The site on SdhE, an FAD assembly factor from Hyphomicrobiales, posed a problem of mixed chemistry. Its largely helical surface set leucine, phenylalanine and methionine side chains among histidines and charged residues, so a binder had to cover nonpolar surface without leaving polar groups buried and unpaired.

Target sequence: MQEQGDKKQQDNTAAAERRKRLVFRAWHRGIREMDLLLGCYADKHINTLDEEQLQALEHIMSYEDSDLLCFFMGEIAIPANIDHKLFHDILACRQRAE

The starting binder was a 125-residue nanobody: QVQLQESGGGTVQPGGSLKLSCSAAPEPLTVILNMGWFRQAPGQEREFVAGISMIFGRTYYADSVKGRFTISRDNAMNAVYLQMNSVKAEDTAVYYCAASAYILEGSVGYYYTYWGQGTQVTVSS

All structures and outcomes here came from computation, and none was measured. Numbering runs sequentially along each chain and follows no antibody scheme. Each change was made to the working design, the best binder so far, and was dropped unless described as kept.

## Step 1: I32D

Ile32, in the binder's CDR1, only grazed target Gln95. Set against the working design, the I32D variant was predicted to bind far worse. It gave no reliable pose. So light a contact did not explain the loss, though a new charge beside nonpolar surface may have been costly.

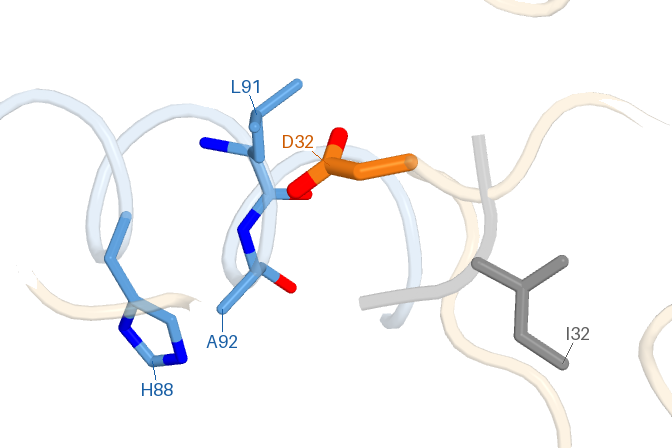
I32D overlaid on the earlier pose near target His88, Leu91 and Ala92, with the old side chain gray, the new one orange and target residues blue. In every panel, a dashed line is a polar contact in that particular model; the text goes by what most predictions agree on, which may be fewer bonds.

## Step 2: L29T, T30N and F56M

In CDR1, Leu29's backbone hydrogen-bonded to target His88, which Thr30 also brushed. Phe56 in CDR2 lay against target Glu33, Met34, Leu37, Leu69, Phe72 and Met73. The three changes greatly weakened predicted binding, leaving no dependable complex. Losing the well-surrounded ring was the likeliest cause, although this step did not isolate it.

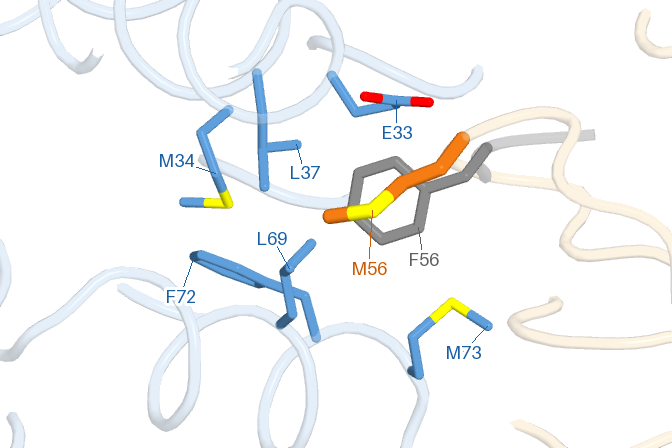
F56M among target Glu33, Met34, Leu37, Leu69, Phe72 and Met73.

## Step 3: V108Q

Val108 in CDR3 rested on target Gly74. When V108Q was introduced, predicted binding improved, and the change was kept. The glutamine made only glancing contact with target His84, too little to explain the gain. A polar side chain may simply have suited a partly exposed position.

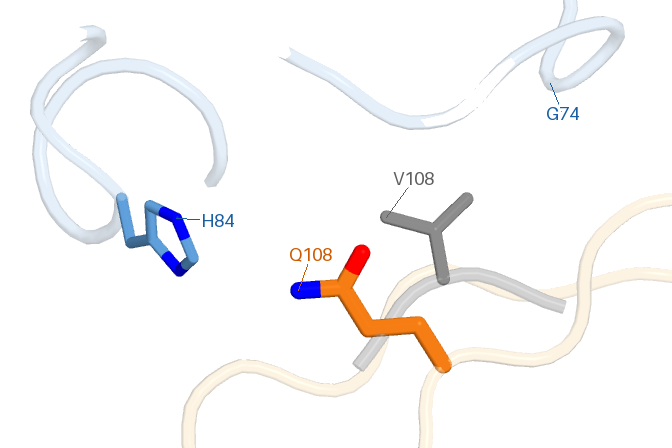
V108Q with target Gly74 and His84.

## Step 4: S53E, Y102W and Y111F

Ser53 in CDR2 sat against target Met73. In CDR3, Tyr102 hydrogen-bonded to target His84 and covered Phe87, His88 and Leu91, while Tyr111 skimmed target Gly74 and Ile76. The modelled interface after these changes was much less stable.

Glu53 still met target Met73, and Trp102 reached target Ile78 but lost the hydrogen bond. Phe111 held no lasting contact. A carboxylate against methionine or the bulkier ring could each have been responsible.

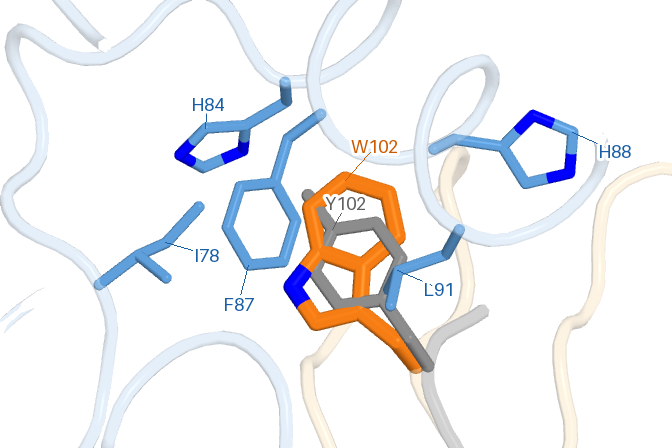
Y102W with target Ile78, His84, Phe87, His88 and Leu91.

## Step 5: Y102F

Y102F removed only the hydroxyl from the binder tyrosine that bonded to target His84. Compared with the working design, its predicted binding was far inferior, and no trustworthy pose emerged. The position appeared sensitive in this background, although without a pose the missing bond could not be blamed outright.

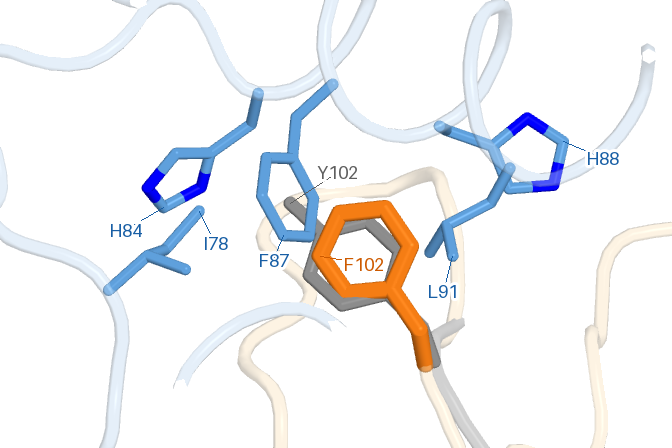
Y102F beside target Ile78, His84, Phe87, His88 and Leu91.

## Step 6: V31Q and I32T

Binder Val31 lay on target Leu91, Ala92 and Gln95, and its neighbour Ile32 just reached that glutamine. The pair of changes sharply weakened computed binding, and the nanobody could not be placed with confidence. Making both side chains polar probably deprived CDR1 of a nonpolar face for the target helix.

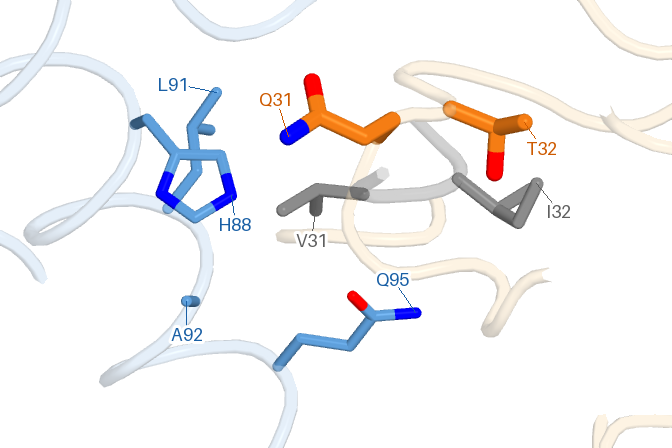
V31Q and I32T overlaid on the earlier pose, with target His88, Leu91, Ala92 and Gln95.

## Step 7: S53D, F56L and Y60V

All three CDR2 residues touched target Met73, Tyr60 only faintly, and Phe56 also met target Glu33, Leu37, Leu69 and Phe72. With these changes, predicted binding declined steeply and no convincing pose remained. Leucine may have filled the ring's space poorly, or aspartate may have been costly to bury.

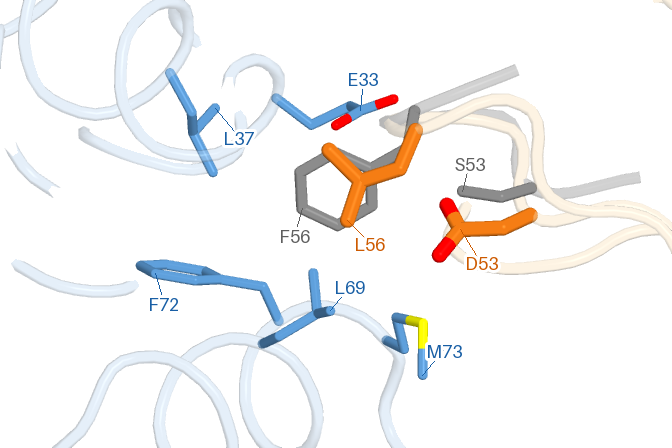
F56L and S53D with target Glu33, Leu37, Leu69, Phe72 and Met73.

## Step 8: Y111G

Binder Tyr111 lightly touched target Gly74 and Ile76. After Y111G, the interface was expected to be far less stable, and its geometry was uncertain. Those faint contacts did not account for the result. Glycine's flexibility may have loosened CDR3.

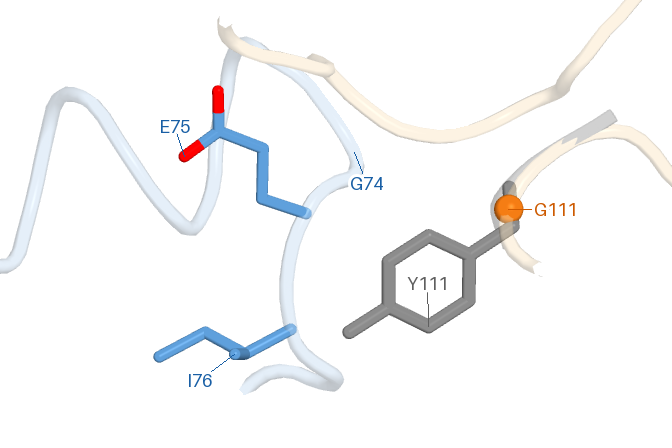
Y111G overlaid on the earlier pose, with target Gly74, Glu75 and Ile76.

## Step 9: S53R and Y102S

Binder Ser53 adjoined target Met73, and Tyr102 spanned the target helix from His84 to Leu91. The double variant fell far below the working design in predicted binding and had no reliable pose. Arginine could have crowded the methionine, while serine could not have replaced a ring's packing.

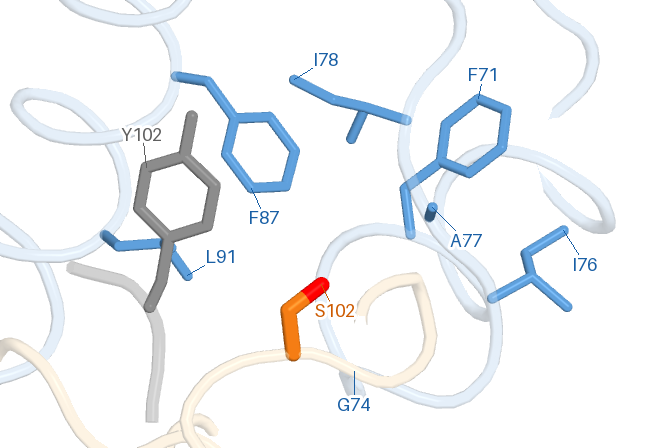
Y102S overlaid on the earlier pose, with target residues including Phe71, Ile78, Phe87 and Leu91.

## Step 10: F56H

Binder Phe56 sat among target Glu33, Leu37, Leu69, Phe72 and Met73. F56H severely weakened predicted binding, with no credible complex. Histidine is also a flat ring, but smaller and more polar, so this single change suggested that the patch needed hydrophobic bulk.

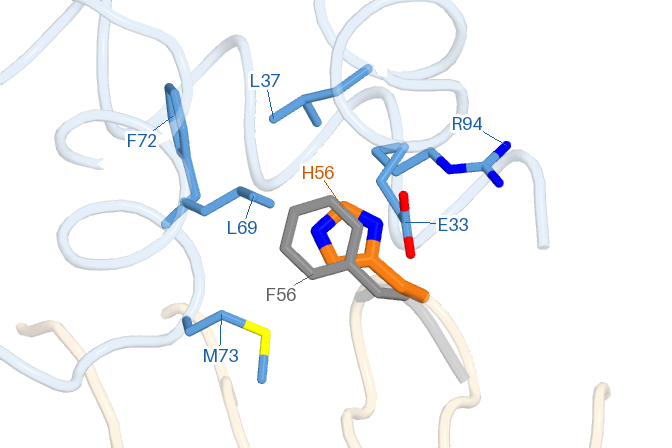
F56H overlaid on the earlier pose, with target Glu33, Leu37, Leu69, Phe72, Met73 and Arg94.

## Step 11: Y102D

Binder Tyr102 combined its bond to target His84 with packing against Phe87, His88 and Leu91. When Y102D was introduced, modelled binding dropped greatly. Asp102 hydrogen-bonded to both target histidines and still touched Leu91, but no longer met Phe87. Added polar bonding apparently could not repay the loss of aromatic packing.

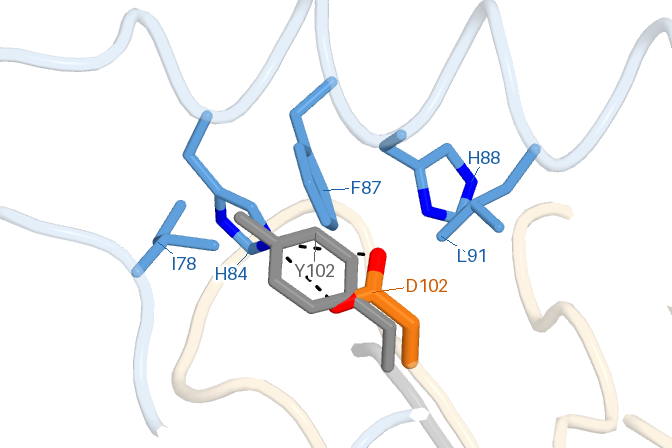
Y102D with target Ile78, His84, Phe87, His88 and Leu91.

## Step 12: Y110L

Tyr110 in CDR3 had no persistent target contact in the working design. The predicted interface after Y110L was about as stable as before, and the change was not kept. Leu110 settled on target Gly74, Ile76 and Ala77, while binder Tyr102 lost its bond to target His84. The two effects may have cancelled.

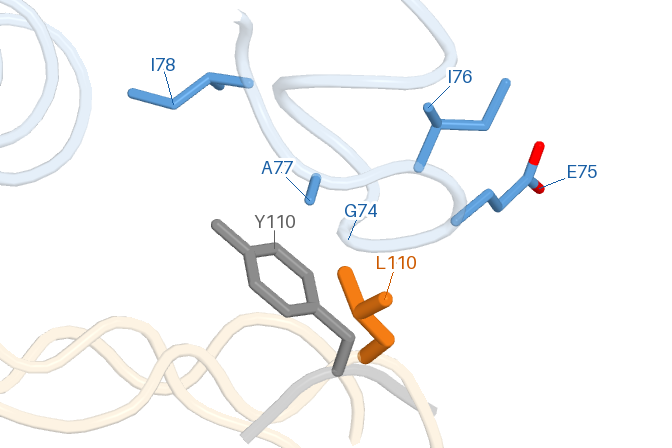
Y110L along target Gly74 to Ile78.

## Step 13: Y102N

Y102N put a small amide in place of the binder ring that contacted target His84, Phe87, His88 and Leu91. Against the working design, its computed binding was much poorer, with no secure pose. As with aspartate, hydrogen-bonding capacity seemed no substitute for the ring.

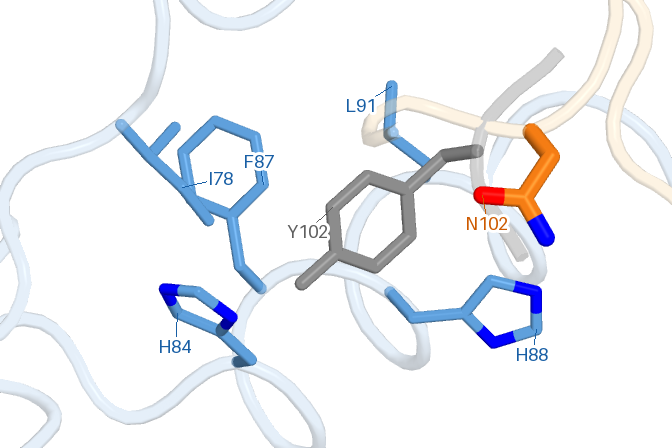
Y102N with target Ile78, His84, Phe87, His88 and Leu91.

## Step 14: V31S and R58H

Binder Val31 contacted target Leu91, Ala92 and Gln95, and Arg58 in CDR2 formed a salt bridge with target Glu33. Together the changes left predicted binding far weaker and the pose unresolved. Serine offers little nonpolar surface, and histidine is shorter than arginine and mostly neutral, so either could have removed an anchor.

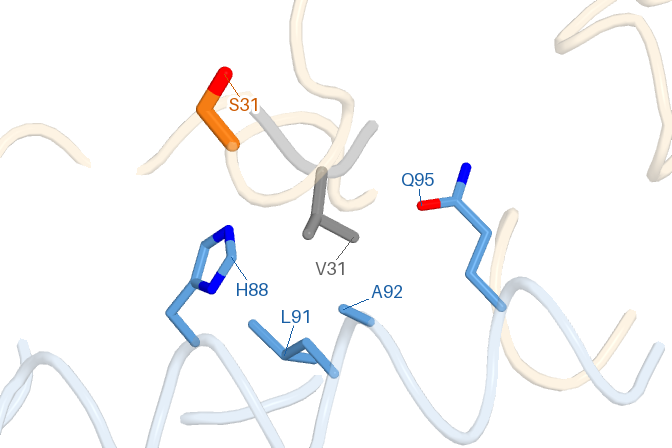
V31S overlaid on the earlier pose, with target His88, Leu91, Ala92 and Gln95.

## Step 15: Y60M, S100R and Y102F

Binder Tyr60 grazed target Met73, Ser100 in CDR3 had no regular partner, and Tyr102 held its bond to target His84 and its helix packing. When all three changes were introduced, predicted binding improved, and they were kept.

Met60 made no lasting contact, while Arg100 hydrogen-bonded to the backbone of target Gly74. Phe102 nestled against target Ile78, His84, Phe87 and His88. Elsewhere, binder Tyr111 gained a bond to the backbone of target Ile78, and binder Arg58 reached target Met73. Since Y102F alone had fared badly, its companions probably compensated, perhaps by seating CDR3 against the target loop.

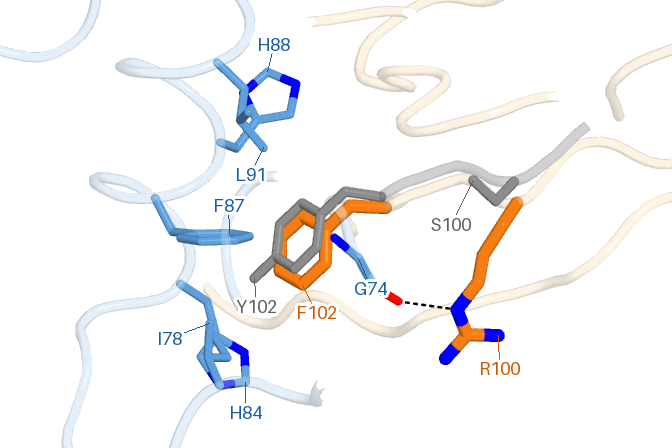
Y102F and S100R with target Gly74, Ile78, His84, Phe87, His88 and Leu91.

## Step 16: L33F and I55T

Leu33 in CDR1 and Ile55 in CDR2 both leaned on target Leu91. The modelled interface after L33F and I55T was more stable, and both were kept.

Phe33 retained that contact and extended to target Phe72, Met73, Gly74 and Phe87. Thr55 touched target Leu91 and Arg94 and hydrogen-bonded to Gln95. Broader aromatic packing, the new bond, or both apparently outweighed the loss of the contacts that binder Arg58 and Arg100 had just gained.

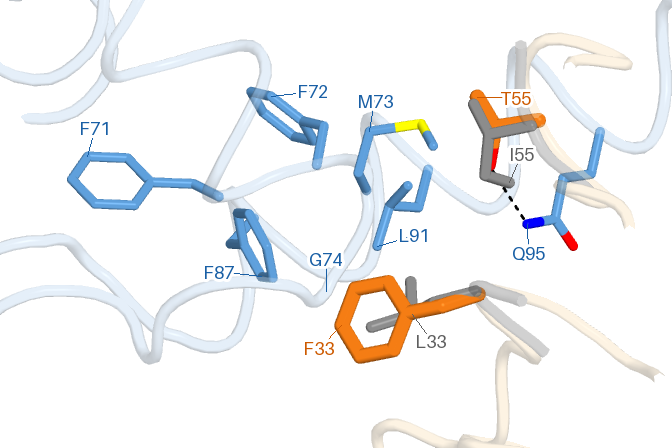
L33F and I55T with target residues including Phe72, Met73, Phe87, Leu91 and Gln95.

## Step 17: F33W and Y111T

Binder Phe33 linked the target's Phe72 and Phe87 regions, while Tyr111 lay on target Ala77 and bonded to the Ile78 backbone. Beside the working design, this variant was predicted to bind far worse.

Trp33 kept the old contacts and added target Ile78, and binder Arg100 regained its bond, but Thr111 disengaged. Binder Asn34 lost its bond to the backbone of target Met73, and Phe102 lost contact with target His84. The larger ring may have displaced its neighbours, or losing Tyr111 may have been enough, as in step 8.

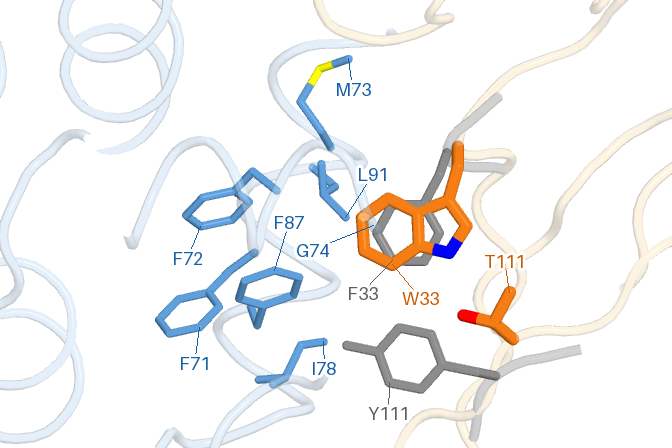
F33W and Y111T with target residues including Phe72, Met73, Ile78, Phe87 and Leu91.

## The resulting design

The best design was that of step 16, carrying L33F, I55T, Y60M, S100R, Y102F and V108Q. It had a confidently modelled interface and was predicted to bind far better than the starting nanobody.

Final sequence: QVQLQESGGGTVQPGGSLKLSCSAAPEPLTVIFNMGWFRQAPGQEREFVAGISMTFGRTMYADSVKGRFTISRDNAMNAVYLQMNSVKAEDTAVYYCAARAFILEGSQGYYYTYWGQGTQVTVSS

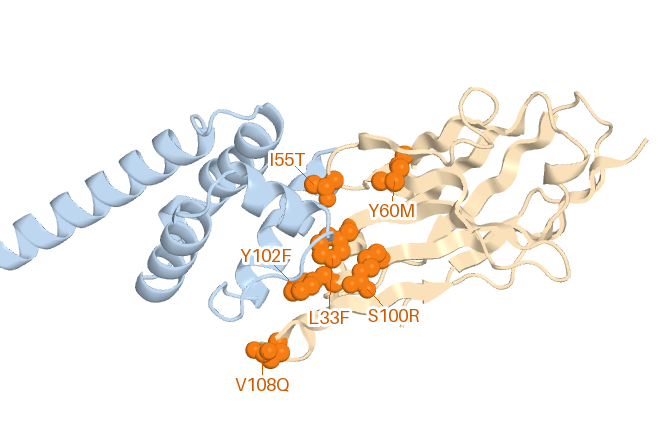
The final complex, with the target pale blue, the binder pale orange and side chains that differ from the start as orange spheres.

The predictions favored a core of binder phenylalanines: Phe56 against target Leu37, Leu69, Phe72 and Met73, Phe33 between target Phe72 and Phe87, and Phe102 against target Ile78, Phe87 and the histidines. Phe102 was favored only once Met60 and Arg100 came with it, and without them tyrosine did best. The binder's nonpolar Val31 and Ile32, and its Tyr111, were also worth preserving.

Around that core, the favored binder paired its polar groups with the target: Arg58 with Glu33, framework Arg73 with Glu98, Thr55 with Gln95, and Asn34 with the Met73 backbone. Glutamine was preferred to valine at binder position 108.

The predictions argued against small polar residues at binder position 102, histidine at 56, aspartate at 32 and glycine at 111. Charge at 53, polar residues at 31 and tryptophan at 33 or 102 also looked unfavorable, though each was tried only alongside other changes.